Scientist: A methionine side chain lies on the exposed strands of this site, with acidic residues nearby. The target is the bacterial UPF0145 protein MTBPR1_20043, and the design is a 90-residue helical minibinder.

Target sequence: MIVTTTDNVEGKTVTEYCGIVSGEAILGANLFKDFFAGIRDVVGGRSGAYEKEFRKAKEAALEDMKAEAQELGADAVVAVDLDYEVIGGDQKTMLMVSANGTAVKF

Starting binder: GPETRAERQKRLLKLFKKVPWQLFREMRIALDIILGDDNSEETDKFIIKNFLKAFKTFKKQMRAVDNEEEALAVKASIVADFIAKMRARQ

The predicted pose of the binder on its target:
């Protein structure tokens, strides 16, 4: 399955818009507790474990989005966007990563 | 003139860039009110599982949505169900 940030795939013509697809991944409060404390103790730095968990969350969100596109019988997901937001503080911090795009058939 | 299929997808995509984040924030606010002091790993797993369930239901119901009013109605329903589930755990 083709996944791209562009609106189109070169050399392909869309025959069907299957709909908007998305995938979500969440890092919860207990995991984030240690990352949050480490960030506050290090000026301008981040722990390698935080970056690794964030990368895994991004990958999981993209896979969740692709799985939805596959269920719809799509050939590609175009206009893909990846976004995240952190809410709460200290021991209640959560992060969600969201991938979204338009599932299409050629 | 009439809206093309591509224009409709771009318009609906704007809802998916906004309403899921409203859902996320509203569910998080409800947790602060309902669960309070519970920071156990078991509670975190329960919370994450039910957040992801809420998003799966949201995505399914958004298939029929054509405008922001309908998207906000779907969001409100999902938030209400989430609140009920969190209260049942207490």

Colleague: The structures and binding outcomes here all come from a prediction model, and none is measured.

Scientist: The first step is Leu12→Val in the binder's first helix. What is the net effect?

Colleague: A predicted loss in binding, so the starting design remains the current lead. Either side chain only grazes target Ile20, so contacts don't explain it. Valine's poorer fit to helices may matter.

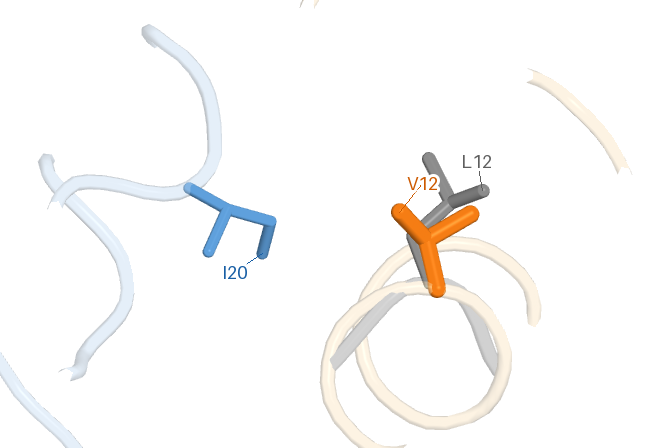
Leu12→Val beside target Ile20, with the old side chain gray, the new one orange and the target blue. Throughout, dashed lines are the polar contacts of just the one model drawn; a bond that most other predictions lack is treated as absent in the text.

Scientist: Could Arg28→Val, further along that helix, boost binding?

Colleague: Yes, a boost is predicted, and Val28 joins the current lead. Arginine lies against target Ile87, Lys92 and Met94 and hydrogen-bonds to the Lys92 backbone. Valine keeps just Ile87 and Met94, while binder Leu31 and Asp32 settle against the adjoining target loop. A compact nonpolar group may suit this patch better.

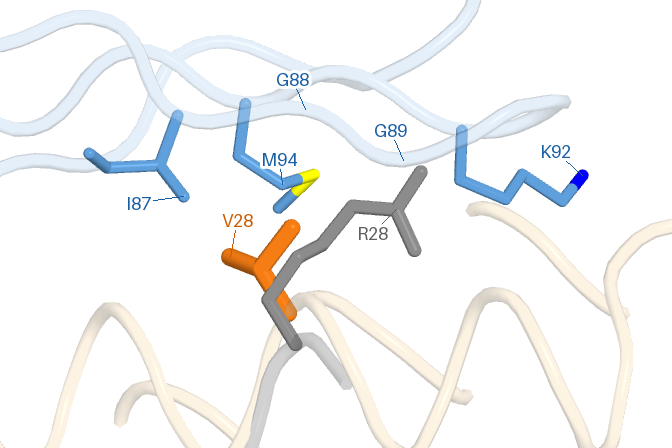
Arg28→Val with target Ile87, Lys92 and Met94.

Scientist: Would Trp21→Lys compromise the binder's hold?

Colleague: Yes, the predicted hold weakens, so tryptophan stays. From the first helix, its rings cover target Asp83, Tyr84, Glu85, Met96 and Ser98. Lysine offers a salt bridge to Asp83, apparently a poor trade for that broad packing.

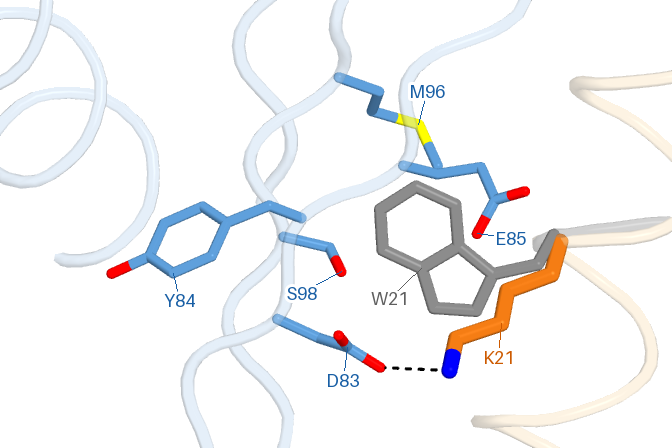
Trp21→Lys with target Asp83, Tyr84, Glu85, Met96 and Ser98.

Scientist: I only have budget for improvements. Does Phe16→Val qualify?

Colleague: It doesn't; predicted binding goes down. Both side chains reach from the first helix to target Ile20, so the cause is unclear. Valine may cover it less fully or destabilize the helix.

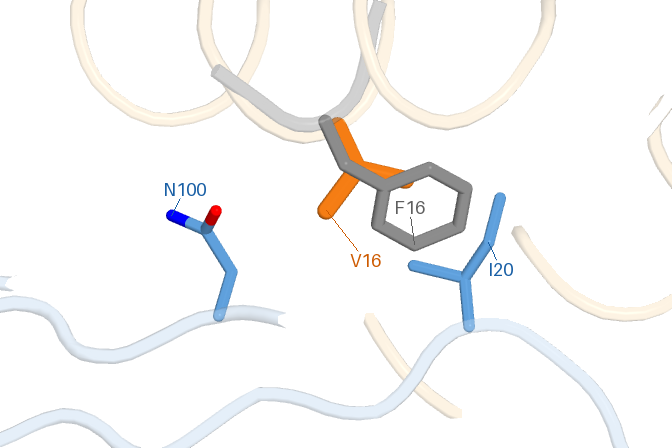
Phe16→Val with target Ile20 and Asn100.

Scientist: Does Arg5→Glu hurt binding?

Colleague: No, it is predicted to help, and it carries forward. Both residues rest on target Tyr17, so the contacts offer no explanation. A negative charge near the start of a helix often stabilizes it, which could apply here.

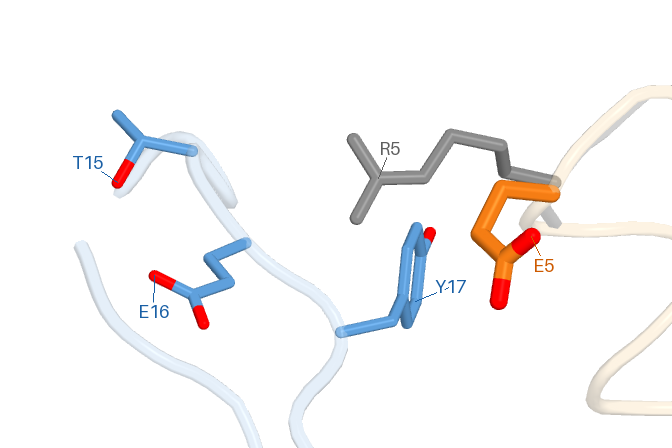
Arg5→Glu with target Thr15, Glu16 and Tyr17.

Scientist: With Glu5 in the binder, should I expect Trp21→Lys to leave binding intact or change it?

Colleague: Expect a change for the worse. A salt bridge to target Asp83 again replaces the rings' spread across the strands. New contacts elsewhere, including binder Lys10 pairing with target Asp7, don't seem to compensate. The current lead keeps Trp21.

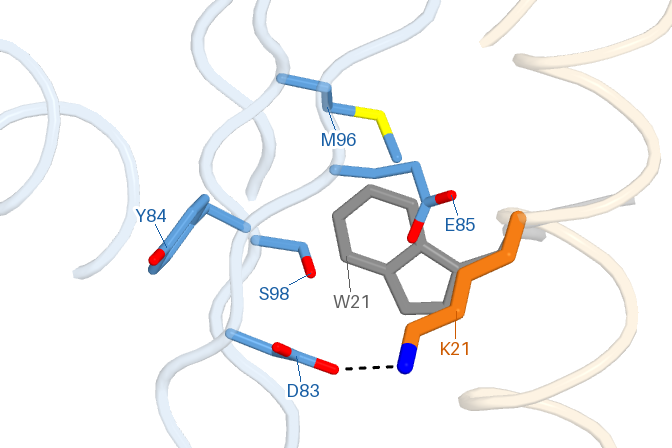
Trp21→Lys beside target Asp83, Glu85 and Met96.

Scientist: What is the net effect of combining Asp38→Tyr and Lys59→Ser?

Colleague: A net loss in modelled binding, so neither is kept. In the binder's loop, Tyr38 leans on target Lys92 where Asp38 makes a backbone hydrogen bond. In the second helix, Lys59 bonds to the target's Ser22 backbone and pairs with its Glu24 and Asp64, whereas serine only hydrogen-bonds to target Glu68. Removing a positive charge from that acidic patch looks costly, but this step can't separate the mutations.

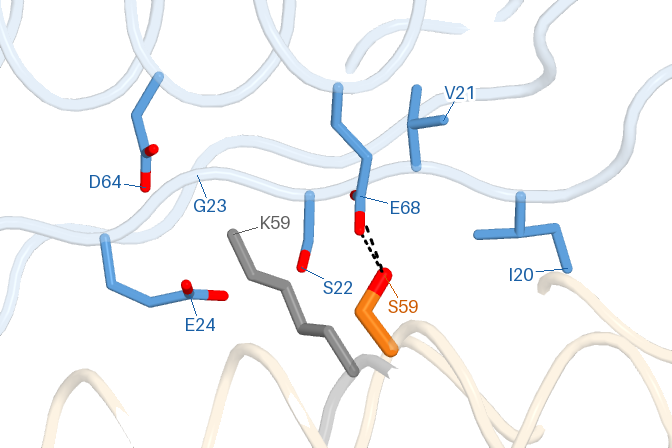
Lys59→Ser with target Ser22, Glu24, Asp64 and Glu68.

Scientist: Could Trp21→Ile with Ile47→Gln strengthen binding?

Colleague: No, predicted binding falls sharply, and the current lead stands. The variant has no reliable placement on the target, so its contacts can't be read. It removes both the rings over target Met96 and the second-helix isoleucine against target Met94, and either loss could contribute.

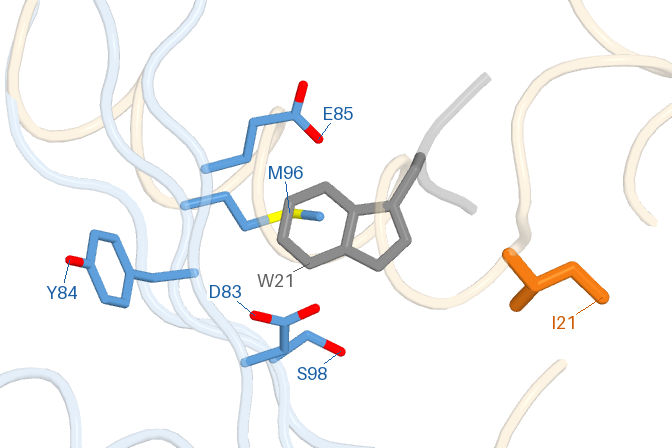
Trp21→Ile laid onto the earlier design's pose, with target Asp83, Tyr84 and Met96.

Scientist: Would Phe51→Val, in the second helix, loosen the hold?

Colleague: Unlikely; the computed hold stays about the same, and Phe51 remains. The ring touches target Ile26 and Met94, while valine reaches only Ile26. Binder Phe24 and Ile48 gain contact with Ile26, perhaps making up the difference.

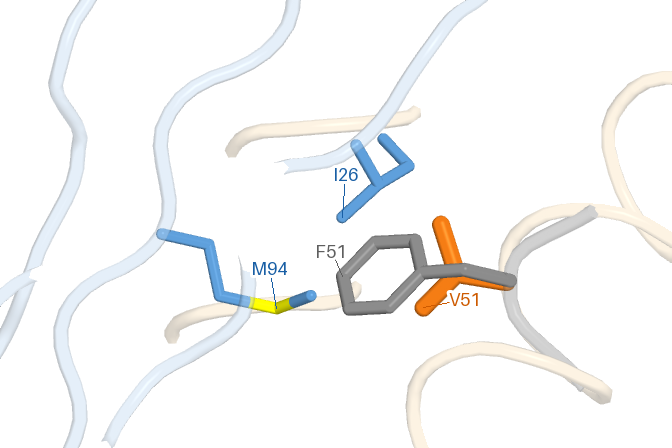
Phe51→Val with target Ile26 and Met94.

Scientist: Does Phe16→Tyr plus Trp21→Lys earn a place in my budget?

Colleague: It doesn't; binding is expected to drop. Tyrosine meets target Ile20 as phenylalanine does, and lysine again swaps broad packing for a bridge to target Asp83. Since Trp21→Lys fares worse alone, it probably contributes, while tyrosine's own effect is unknown.

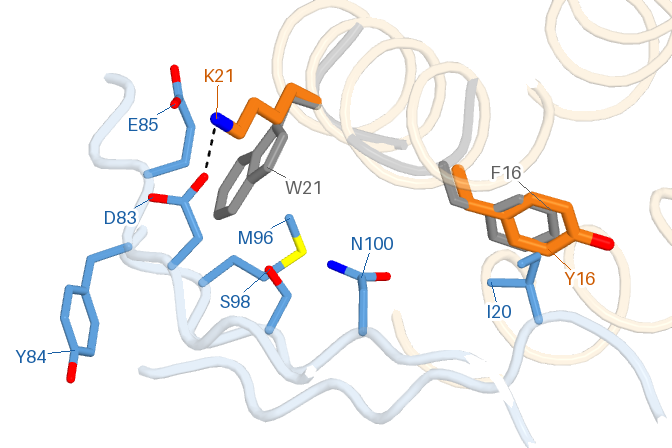
Phe16→Tyr and Trp21→Lys with target Ile20, Asp83 and Met96.

Scientist: Does Phe55→Leu hurt binding?

Colleague: Yes, the predicted loss is large, so Phe55 stays. This second-helix ring lies against target Glu24 and Met96. Leucine keeps Glu24 but misses Met96, the methionine you point out, and binder Lys59 stops packing against target Ser22. Being nonpolar seems insufficient here without the ring's size and flat shape.

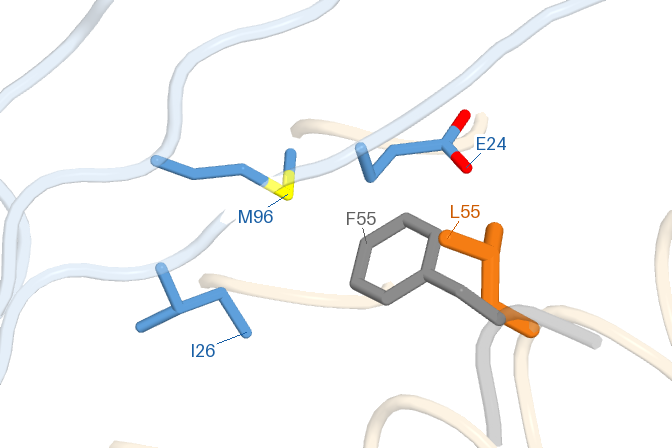
Phe55→Leu with target Glu24, Ile26 and Met96.

Scientist: Should Gly36→Met, in the binder's loop, leave binding intact or change it?

Colleague: The prediction is a change for the worse, so glycine stays. It brushes target Gln91 and Lys92, while methionine finds no lasting partner, and binder Asp38 loses its backbone hydrogen bond to Lys92. The loop may need glycine's flexibility.

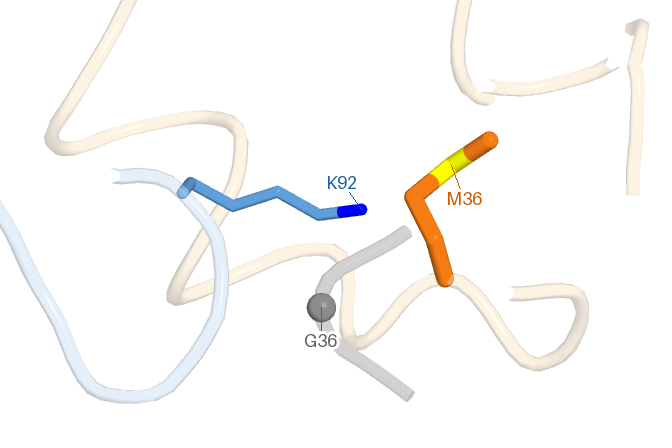
Gly36→Met near target Lys92, with the old binder laid onto the new pose.

Scientist: What is the net effect of Leu31→Ala together with Phe51→Met?

Colleague: A predicted gain, and both enter the current lead. In the first helix, alanine only skims target Lys92, which leucine presses against. Met51 preserves the ring's contacts with target Ile26 and Met94. Binder Phe24 now reaches Ile26, and binder Ile48 reaches both. Less bulk may let the helices settle onto this nonpolar patch, though neither mutation can take the credit alone.

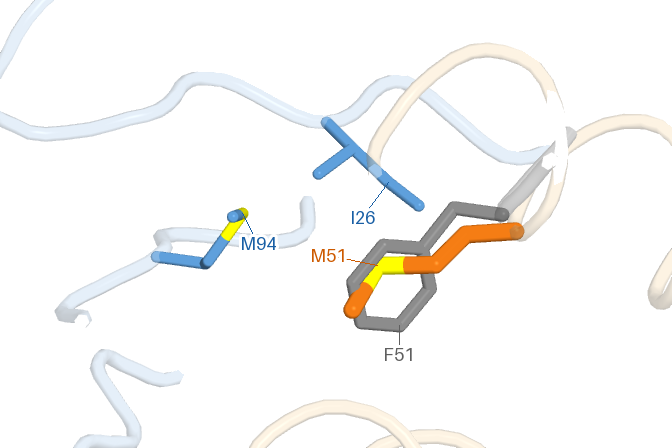
Phe51→Met with target Ile26 and Met94.

Scientist: Could Ala6→Lys with Asp44→Glu boost binding?

Colleague: No, predicted binding stays about level, and neither is adopted. Lysine rests on target Tyr17 as alanine does. In the second helix, Asp44 hydrogen-bonds to target Asn30 and pairs with target Lys92, whereas glutamate lies against target Gly28. A new backbone hydrogen bond from binder Leu35 to Lys92 may offset those losses.

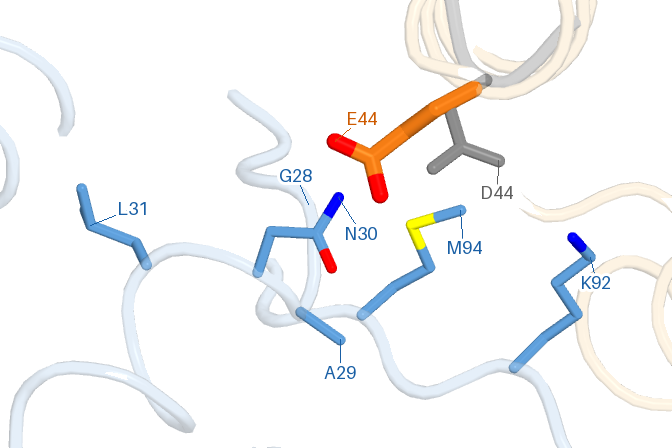
Asp44→Glu with target Gly28, Asn30 and Lys92.

Scientist: Would Phe55→Leu with Lys56→Met compromise the hold?

Colleague: Yes, severely in the prediction, so both are dropped. No dependable bound arrangement emerges. In the current lead, Phe55 spans target Glu24, Ile26 and Met96, while neighbouring Lys56 hardly reaches target Asp64. Leucine's earlier result makes it the likelier cause.

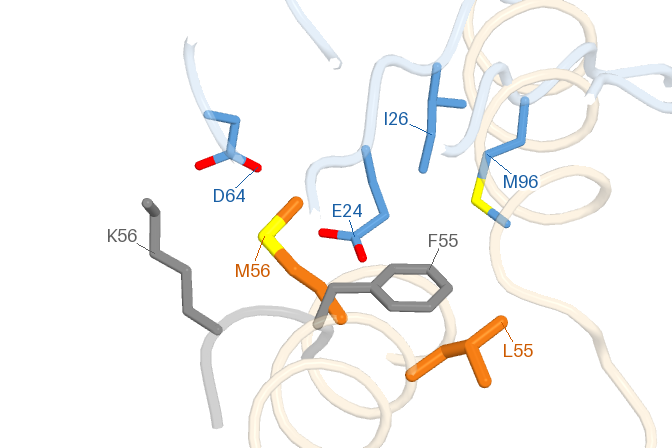
Phe55→Leu and Lys56→Met laid onto the earlier design's pose, with target Glu24, Ile26, Asp64 and Met96.

Scientist: Does Met51→Ala with Phe55→Leu qualify as an improvement worth paying for?

Colleague: It doesn't; computed binding goes down. Alanine loses target Met94 and scarcely meets target Ile26. Leucine keeps target Glu24 and Met96 this time but loses Ile26. Thinner packing across the strands is a plausible cause, and missing Met96 can't explain every Leu55 result.

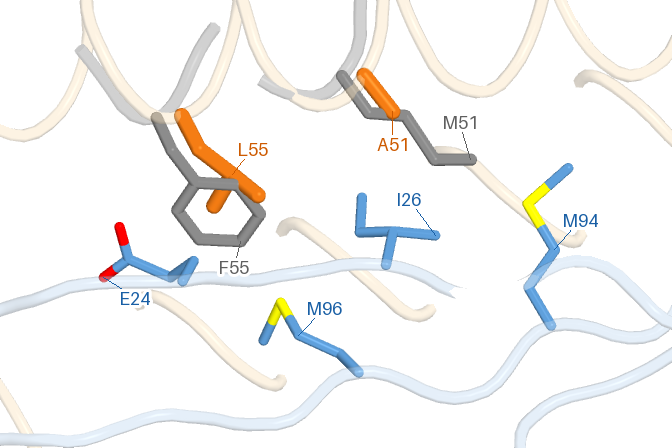
Met51→Ala and Phe55→Leu with target Glu24, Ile26, Met94 and Met96.

Scientist: Which design ranks highest overall?

Colleague: The one carrying Arg5→Glu, Arg28→Val, Leu31→Ala and Phe51→Met. It is predicted to bind far better than the start, with a confidently modelled interface.

Its sequence: GPETEAERQKRLLKLFKKVPWQLFREMVIAADIILGDDNSEETDKFIIKNMLKAFKTFKKQMRAVDNEEEALAVKASIVADFIAKMRARQ

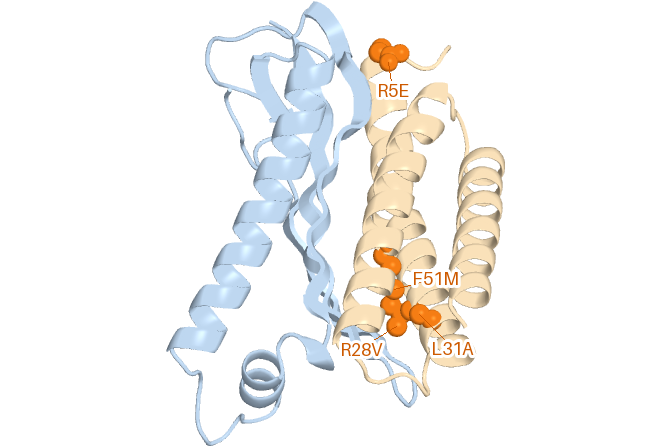
The final complex, with the target pale blue, the binder pale orange and side chains that differ from the start as orange spheres.

Scientist: So what does this target want from a binder?

Colleague: The predictions favor aromatic rings across its strands: binder Trp21 and Phe55 around target Met96, and binder Phe16 on target Ile20. Near target Ile26, Ile87 and Met94, they favor nonpolar packing, with a compact valine at binder position 28 and methionine at 51, the latter accompanied by alanine at 31.

Around that core, the favored binder has Glu5 beside target Tyr17, Lys59 facing target Glu24 and Asp64, and Gly36 in its loop. The predictions argue against shrinking the rings at binder positions 16, 21 and 55, trading the tryptophan for a salt bridge, or putting valine at 12 or methionine at 36.